# Fitting a minibinder to a DUF1857 protein

The target is a DUF1857 family protein from a Pseudomonadales bacterium, possibly just one domain of it.

Target sequence: MLEFEHLIQINDPEAPHIPFMSRKQLWEGLVFRARHPGHFTPTLECSVTELTEDGFIRVLGFGEHSLRDRVVLVNEREIRTRPAEEEPVLFAESITRIEEPAPGHLFVRFLYRRDSGNEPGGMNVDEYLKQAYVENDRTAIRLLRKFAEEGLPGESSWLQ

Its site spans a loop around Thr43, strands and turns bearing Phe62, Leu67 and Arg114, and a helical face bearing Tyr128 and Tyr133. The binder has 64 residues and three helices.

Starting binder: MSRRSSMTARMMREIMRLARRLPPSSITETERSLMKILEESDNKRVPFEVFILLVNMLEERLKR

Predicted structure:
């Protein structure tokens, strides 16, 4: 089992040069990312195939390969993602949680729990997977800051 | 010809297409290691996840 988490600070009241992002702006950006994980990746096919009581099912695909994820939205608090299948071949769960431990100190915690990709005598796949997930999340937050600060050129629908 | 080999080859071909559009010196160690994992992995559950991560990382930089 590979388990890890990391934390990204969104707002810091004592760093005035960091652009402010409201909890609502952050939430809407994170939901957009969850609905459209391939929005900026033309190579990947992405669709929401079903609405559920507390979220949706999405599919991310390439050729014969696909991942179907069940996404649960807990309004302005957290987004949970897991395989949509009852008995998935690969266990993989993620949580993206908005945290405010002190007034004006806004954070996003990313938590991952998944089956190990390592095999006996093989390279440490899990370490590279962790690095990739962390980098991907850092990139996503940089993009959300840019959109909150500058607005999306021709992408106004991402705030749906 | 192995079904696994053909499927991995399609993913690798797409990754190389994306990577050729970036300066070779800009490809990170993490990205190179993921490319090696994708090419060499016998574990079906890892290759597509690695492919998704690589596509996200490479295409994000191509938008810049």

All structures and binding effects here are model predictions, and experiments might disagree. Each trial mutates the reference, the best design so far. Mutated residues are the binder's, and their contact partners are the target's.

## Helices 2 and 3 and their connecting loop

Problem 1: Val46 grazes Gly117 and Val125, Phe51 packs against Thr43, Leu44 and Phe62, and Glu59 hydrogen-bonds to Thr43. What do Val46→Leu, Phe51→His and Glu59→Leu do?

Solution: The variant is predicted to bind much worse, with no reliable placement. Polar histidine may suit Phe51's greasy patch poorly, though any of the mutations could be responsible.

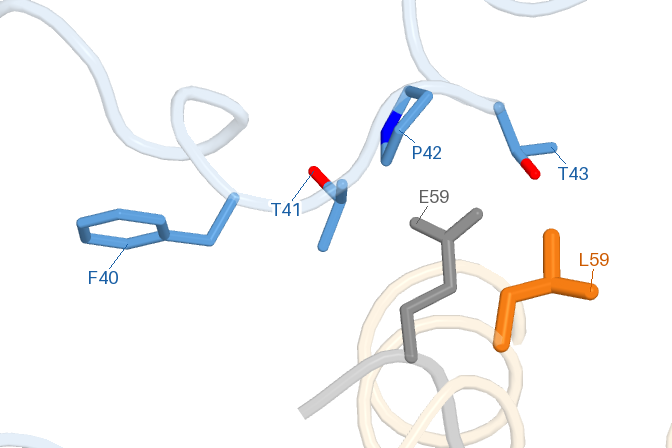
Glu59→Leu near target Thr41 and Thr43, overlaid on the earlier pose, with the old side chain gray, the new orange and target residues blue. In every panel, a dashed line is a polar contact in that particular model; only those that persist from model to model count as bonds in the text.

Problem 2: Leu34 rests on Tyr128, and Lys36 on Met123. How do Leu34→Arg and Lys36→Met fare?

Solution: The modelled interface deteriorates sharply, leaving the binder's position uncertain. Putting charge into Leu34's hydrophobic contact is a plausible cause.

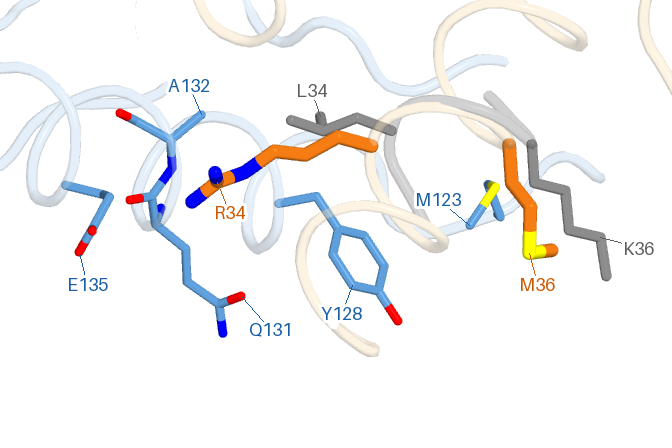
Leu34→Arg and Lys36→Met with target Met123 and Tyr128.

Problem 3: Ile37 touches Met123, Val125 and Tyr128, while Arg45 contacts Leu90, Asp115 and Ser116. What follows from Ile37→Tyr and Arg45→Asp?

Solution: This design is predicted to bind better and becomes the reference. Tyr37 packs on Val125, Asp45 only brushes Val89, and binder Glu29 and Thr30 gain contacts with Tyr128. Helix 2 may sit more favorably, but neither mutation is tested alone.

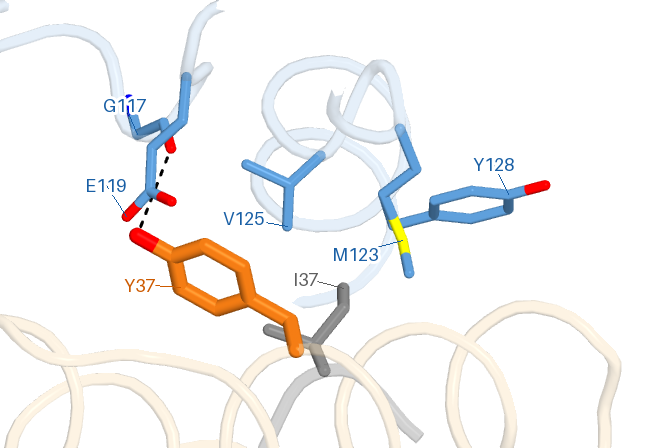
Ile37→Tyr beside target Met123, Val125 and Tyr128.

Problem 4: Asn43 has no lasting contact, and Asp45 skims Val89. What about Asn43→Asp with Asp45→Arg?

Solution: The pair is predicted to be harmless, and the reference stays. Arg45 packs on Val89 and forms a salt bridge with Glu85, perhaps too exposed to add much.

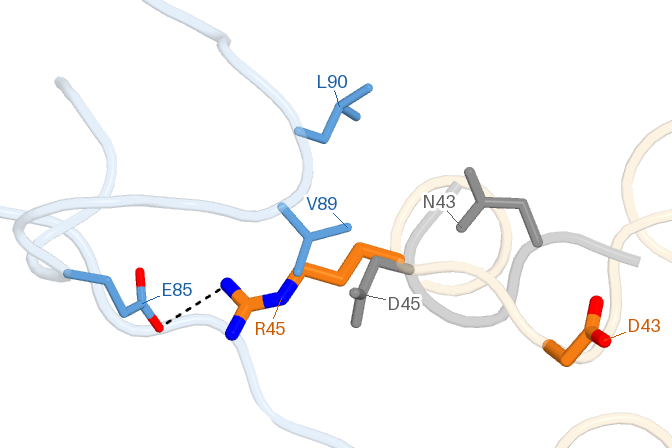
Asp45→Arg and Asn43→Asp with target Glu85, Val89 and Leu90.

## Facing the target's helix and strands

Problem 5: Met7 lies against Glu64 and His65, and Leu53 against Ala132 and Tyr133. How do Met7→Leu and Leu53→Ile compare?

Solution: They are expected to hurt and are dropped. Leu7 keeps only His65, while Ile53 keeps both partners. Isoleucine's branch near the backbone may fit this helical position less well.

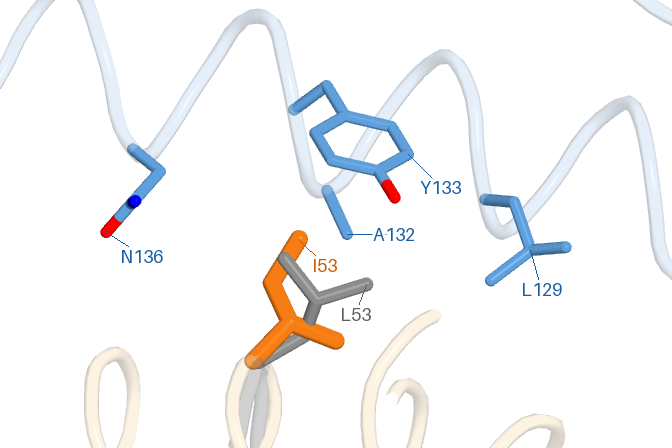
Leu53→Ile facing target Ala132 and Tyr133.

Problem 6: Ile15 makes no regular contact, and Ser33 meets Tyr128. What happens with Ile15→Val and Ser33→Val?

Solution: Predicted binding hardly moves, so the reference stands. Val15 stays off the target and Val33 still meets Tyr128, suggesting that either small side chain fits there.

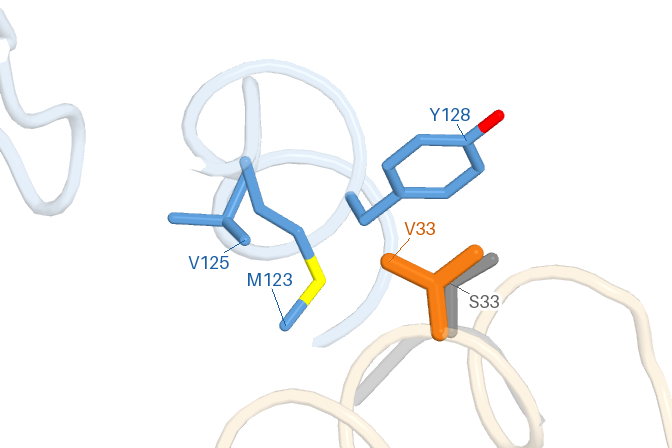
Ser33→Val next to target Tyr128.

Problem 7: Tyr37 touches Val125, while Phe48 nestles among Leu60, Gly61, Phe62, His65, Ser66 and Leu67. What do Tyr37→Trp and Phe48→Val bring?

Solution: Together they are predicted to weaken binding, and neither is kept. Trp37 adds Gly117, but Val48 reaches only Leu67, and binder Phe51 and Ile52 lose some packing. Valine probably leaves the pocket underfilled.

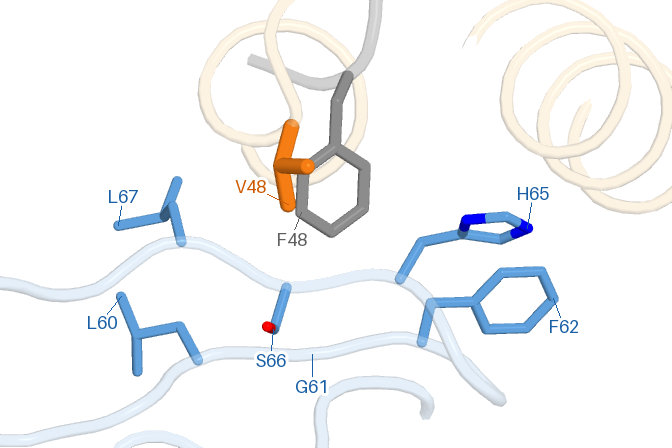
Phe48→Val among target Leu60, Phe62, His65 and Leu67.

Problem 8: Arg3 forms a salt bridge with Glu64, Ser41 has no stable partner, and Phe48 occupies its pocket. What is the effect of Arg3→Met, Ser41→Pro and Phe48→Met?

Solution: Much worse binding is predicted, and the binder shifts. The salt bridge disappears, Pro41 finds no partner, and Met48 retains only Phe62 and His65. A flexible chain may replace the ring poorly, although proline could also distort the loop.

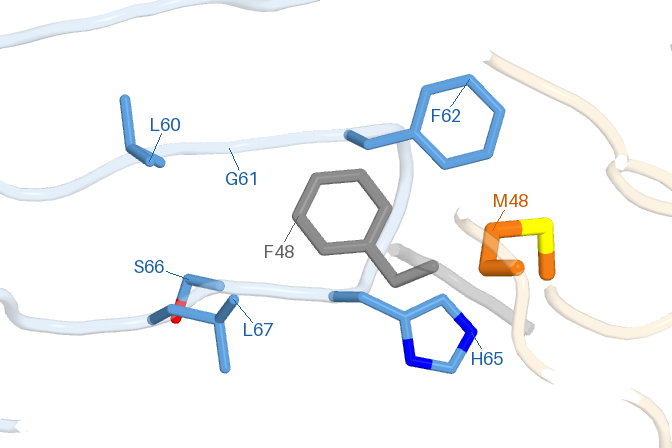
Phe48→Met with target Phe62, His65 and Leu67.

## Polar contacts and helix 1

Problem 9: Arg17 grazes Thr43, while Glu49 pairs with Arg114 and hydrogen-bonds to Tyr133. Where do Arg17→Phe and Glu49→Arg lead?

Solution: The modelled interface is about as good, and the reference remains. Phe17 makes no persistent contact. Arg49 packs on Leu67 and Ala92 and forms a salt bridge with Asp69, possibly compensating for the lost pairing.

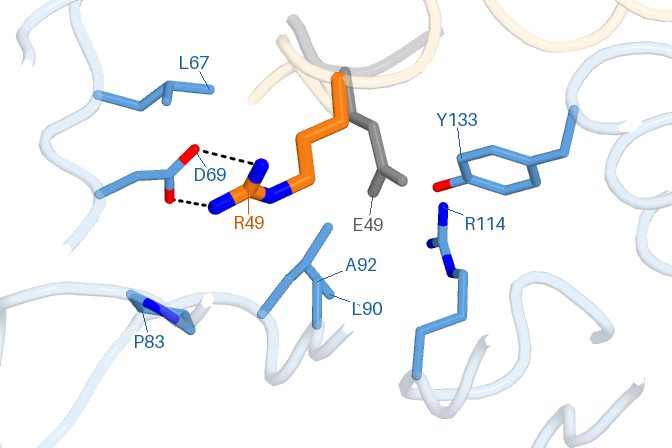
Glu49→Arg with target Asp69, Arg114 and Tyr133.

Problem 10: Arg10 leans on Phe62, Glu49 engages Arg114 and Tyr133, and Glu59 bonds to Thr43. What comes of Arg10→Gln, Glu49→Val and Glu59→Arg?

Solution: These are predicted to be harmless, without displacing the reference. Gln10 skims Phe62 through His65, Val49 packs on Tyr133, and Arg59 on Pro42. Both glutamates' polar bonds therefore appear dispensable.

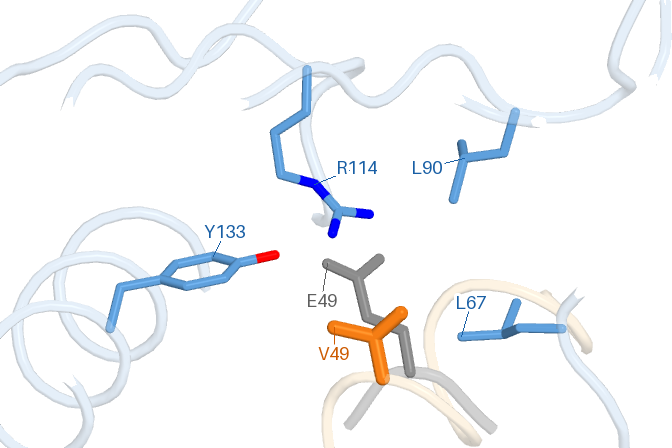
Glu49→Val near target Arg114 and Tyr133.

Problem 11: Met7 touches Glu64 and His65, Glu29 hydrogen-bonds to Tyr128, and Asn43 lacks a partner. How do Met7→Ile, Glu29→Tyr and Asn43→Gln perform?

Solution: Little change in binding is expected, so the reference holds. Ile7 packs on His65 and bonds to it through its own backbone, Tyr29 preserves the Tyr128 bond, and Gln43 stays free. Similar contacts probably explain the tie.

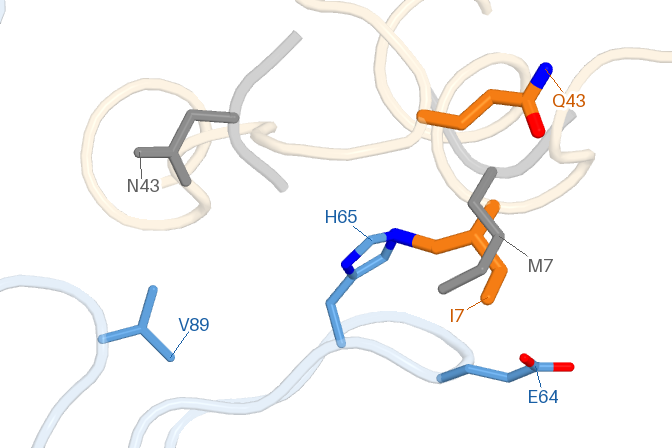
Met7→Ile and Asn43→Gln with target Glu64, His65 and Val89.

## Along helix 3 and around the rim

Problem 12: Phe51 contacts Thr43, Leu44 and Phe62, Leu53 contacts Ala132 and Tyr133, and Arg64 sits near the like-charged Arg142. What results from Phe51→Trp, Leu53→His and Arg64→Gln?

Solution: They are expected to hurt badly, and no dependable pose emerges. Tryptophan may crowd its patch, or histidine may be too polar for leucine's place.

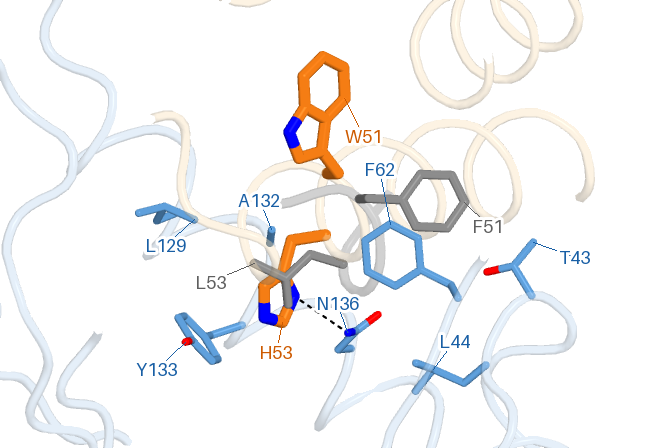
Leu53→His and Phe51→Trp with target Leu44, Phe62, Ala132 and Tyr133.

Problem 13: Leu18 brushes Thr43, Glu29 bonds to Tyr128, and Glu60 rests on Thr139. What do Leu18→Tyr, Glu29→Asp and Glu60→Ile change?

Solution: The modelled interface deteriorates, so they are discarded. Tyr18 hydrogen-bonds to Thr43 and Ile60 keeps Thr139, but the shorter Asp29 hardly reaches Tyr128. Binder Lys63 also loses its bond to Phe40's backbone. These losses may outweigh the gain.

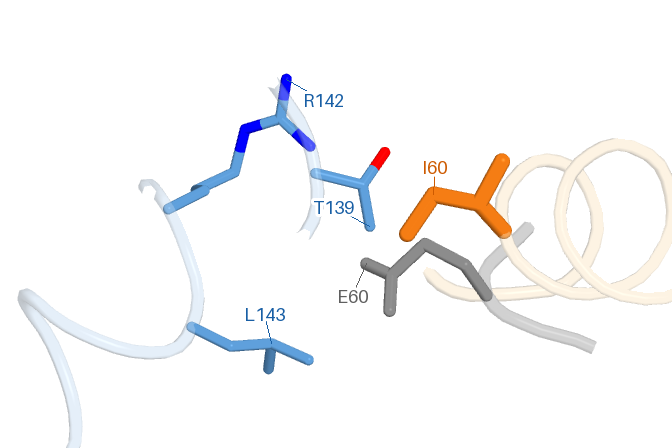
Glu60→Ile beside target Thr139, Arg142 and Leu143.

Problem 14: Met7 meets Glu64 and His65, and Arg10 meets Phe62. What happens with Met7→Leu and Arg10→Glu?

Solution: Predicted binding is essentially level, and the reference stays. Both retain their partners, and Leu7's backbone bonds to His65. Leucine seems tolerated, which points toward Leu53→Ile as the problem in trial 5.

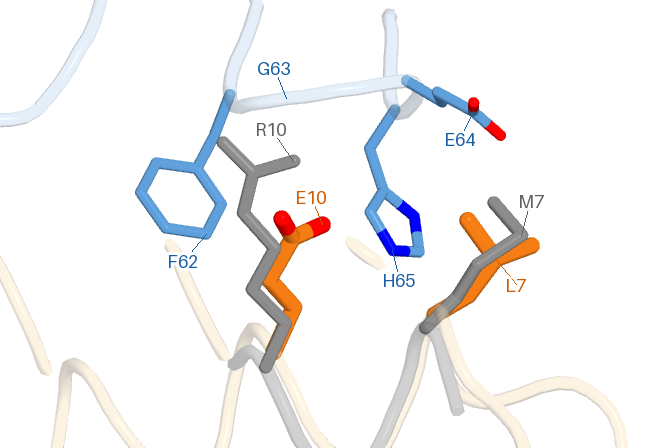
Met7→Leu and Arg10→Glu along target Phe62, Glu64 and His65.

Problem 15: Met7 contacts Glu64 and His65, Lys36 contacts Met123, and Asp45 grazes Val89. How do Met7→Leu, Lys36→Arg and Asp45→Arg fare?

Solution: The combination is predicted to strengthen binding and becomes the reference. Leu7 keeps Glu64, while Arg36 and binder Tyr37 pack on Met123. Arg45 packs on Leu90 and hydrogen-bonds to Glu119 and the Ser116 backbone. A closer grip on this target loop may be the reason, but Arg45 brought no net gain in trial 4, so credit is uncertain.

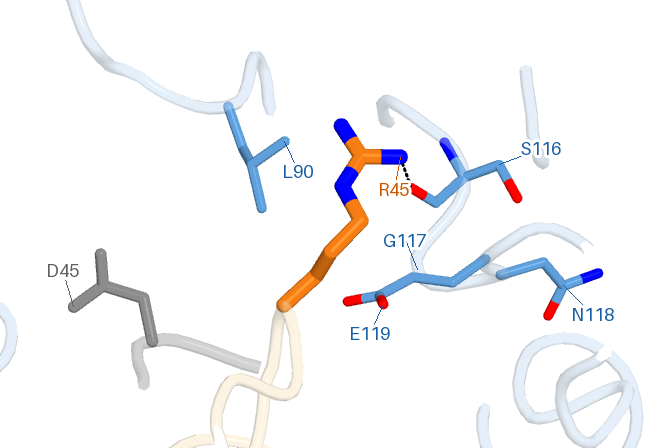
Asp45→Arg near target Leu90, Ser116 and Glu119, with the old binder overlaid on the new pose.

Problem 16: Val46 packs on Gly117, and Glu59 contacts Thr41 and Thr43. What follows from Val46→Phe and Glu59→Gln?

Solution: The variant is predicted to bind far worse and is set aside. The binder moves, Phe46 has no consistent contact, and Gln59 ends up at Leu90, Arg114 and Ser116. Since position 59 tolerated arginine, bulk at 46 is the likelier cause.

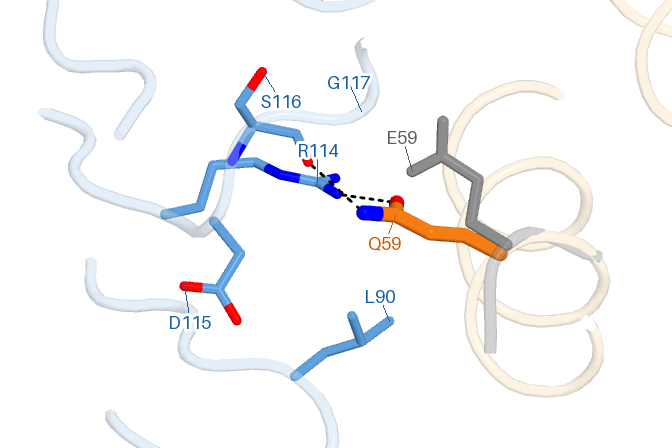
Glu59→Gln with target Leu90, Arg114 and Ser116, with the old binder overlaid on the new pose.

## What the target wants

The best design comes from trial 15. It carries Met7→Leu, Lys36→Arg and Ile37→Tyr, with Arg45 restored, and is predicted to bind better than the start.

Final binder: MSRRSSLTARMMREIMRLARRLPPSSITETERSLMRYLEESDNKRVPFEVFILLVNMLEERLKR

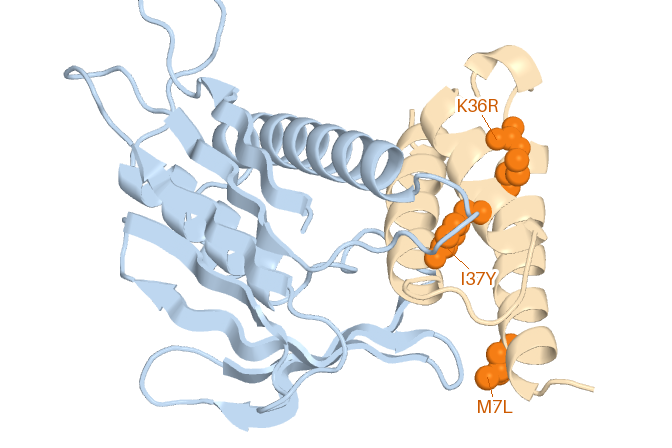
The final complex, with the target pale blue, the binder pale orange and side chains differing from the start as orange spheres.

The predictions favor a hydrophobic face on binder helix 3: Phe48 in the pocket by target Phe62 and Leu67, Phe51 and Ile52 over target Leu44, and Leu53 against target Ala132 and Tyr133. On helix 2, they favor Leu34 against target Tyr128, with Arg36 and Tyr37 at target Met123. The binder's loop does best with compact Val46 beside Arg45.

Binder positions 7, 10, 33 and 49 look more forgiving, and 59 accepts arginine. Because mutations came in groups, the warnings are inferences: avoid shrinking Phe48, enlarging Val46 or Phe51, branching position 53 near the backbone, or putting polar side chains at 34, 51 or 53.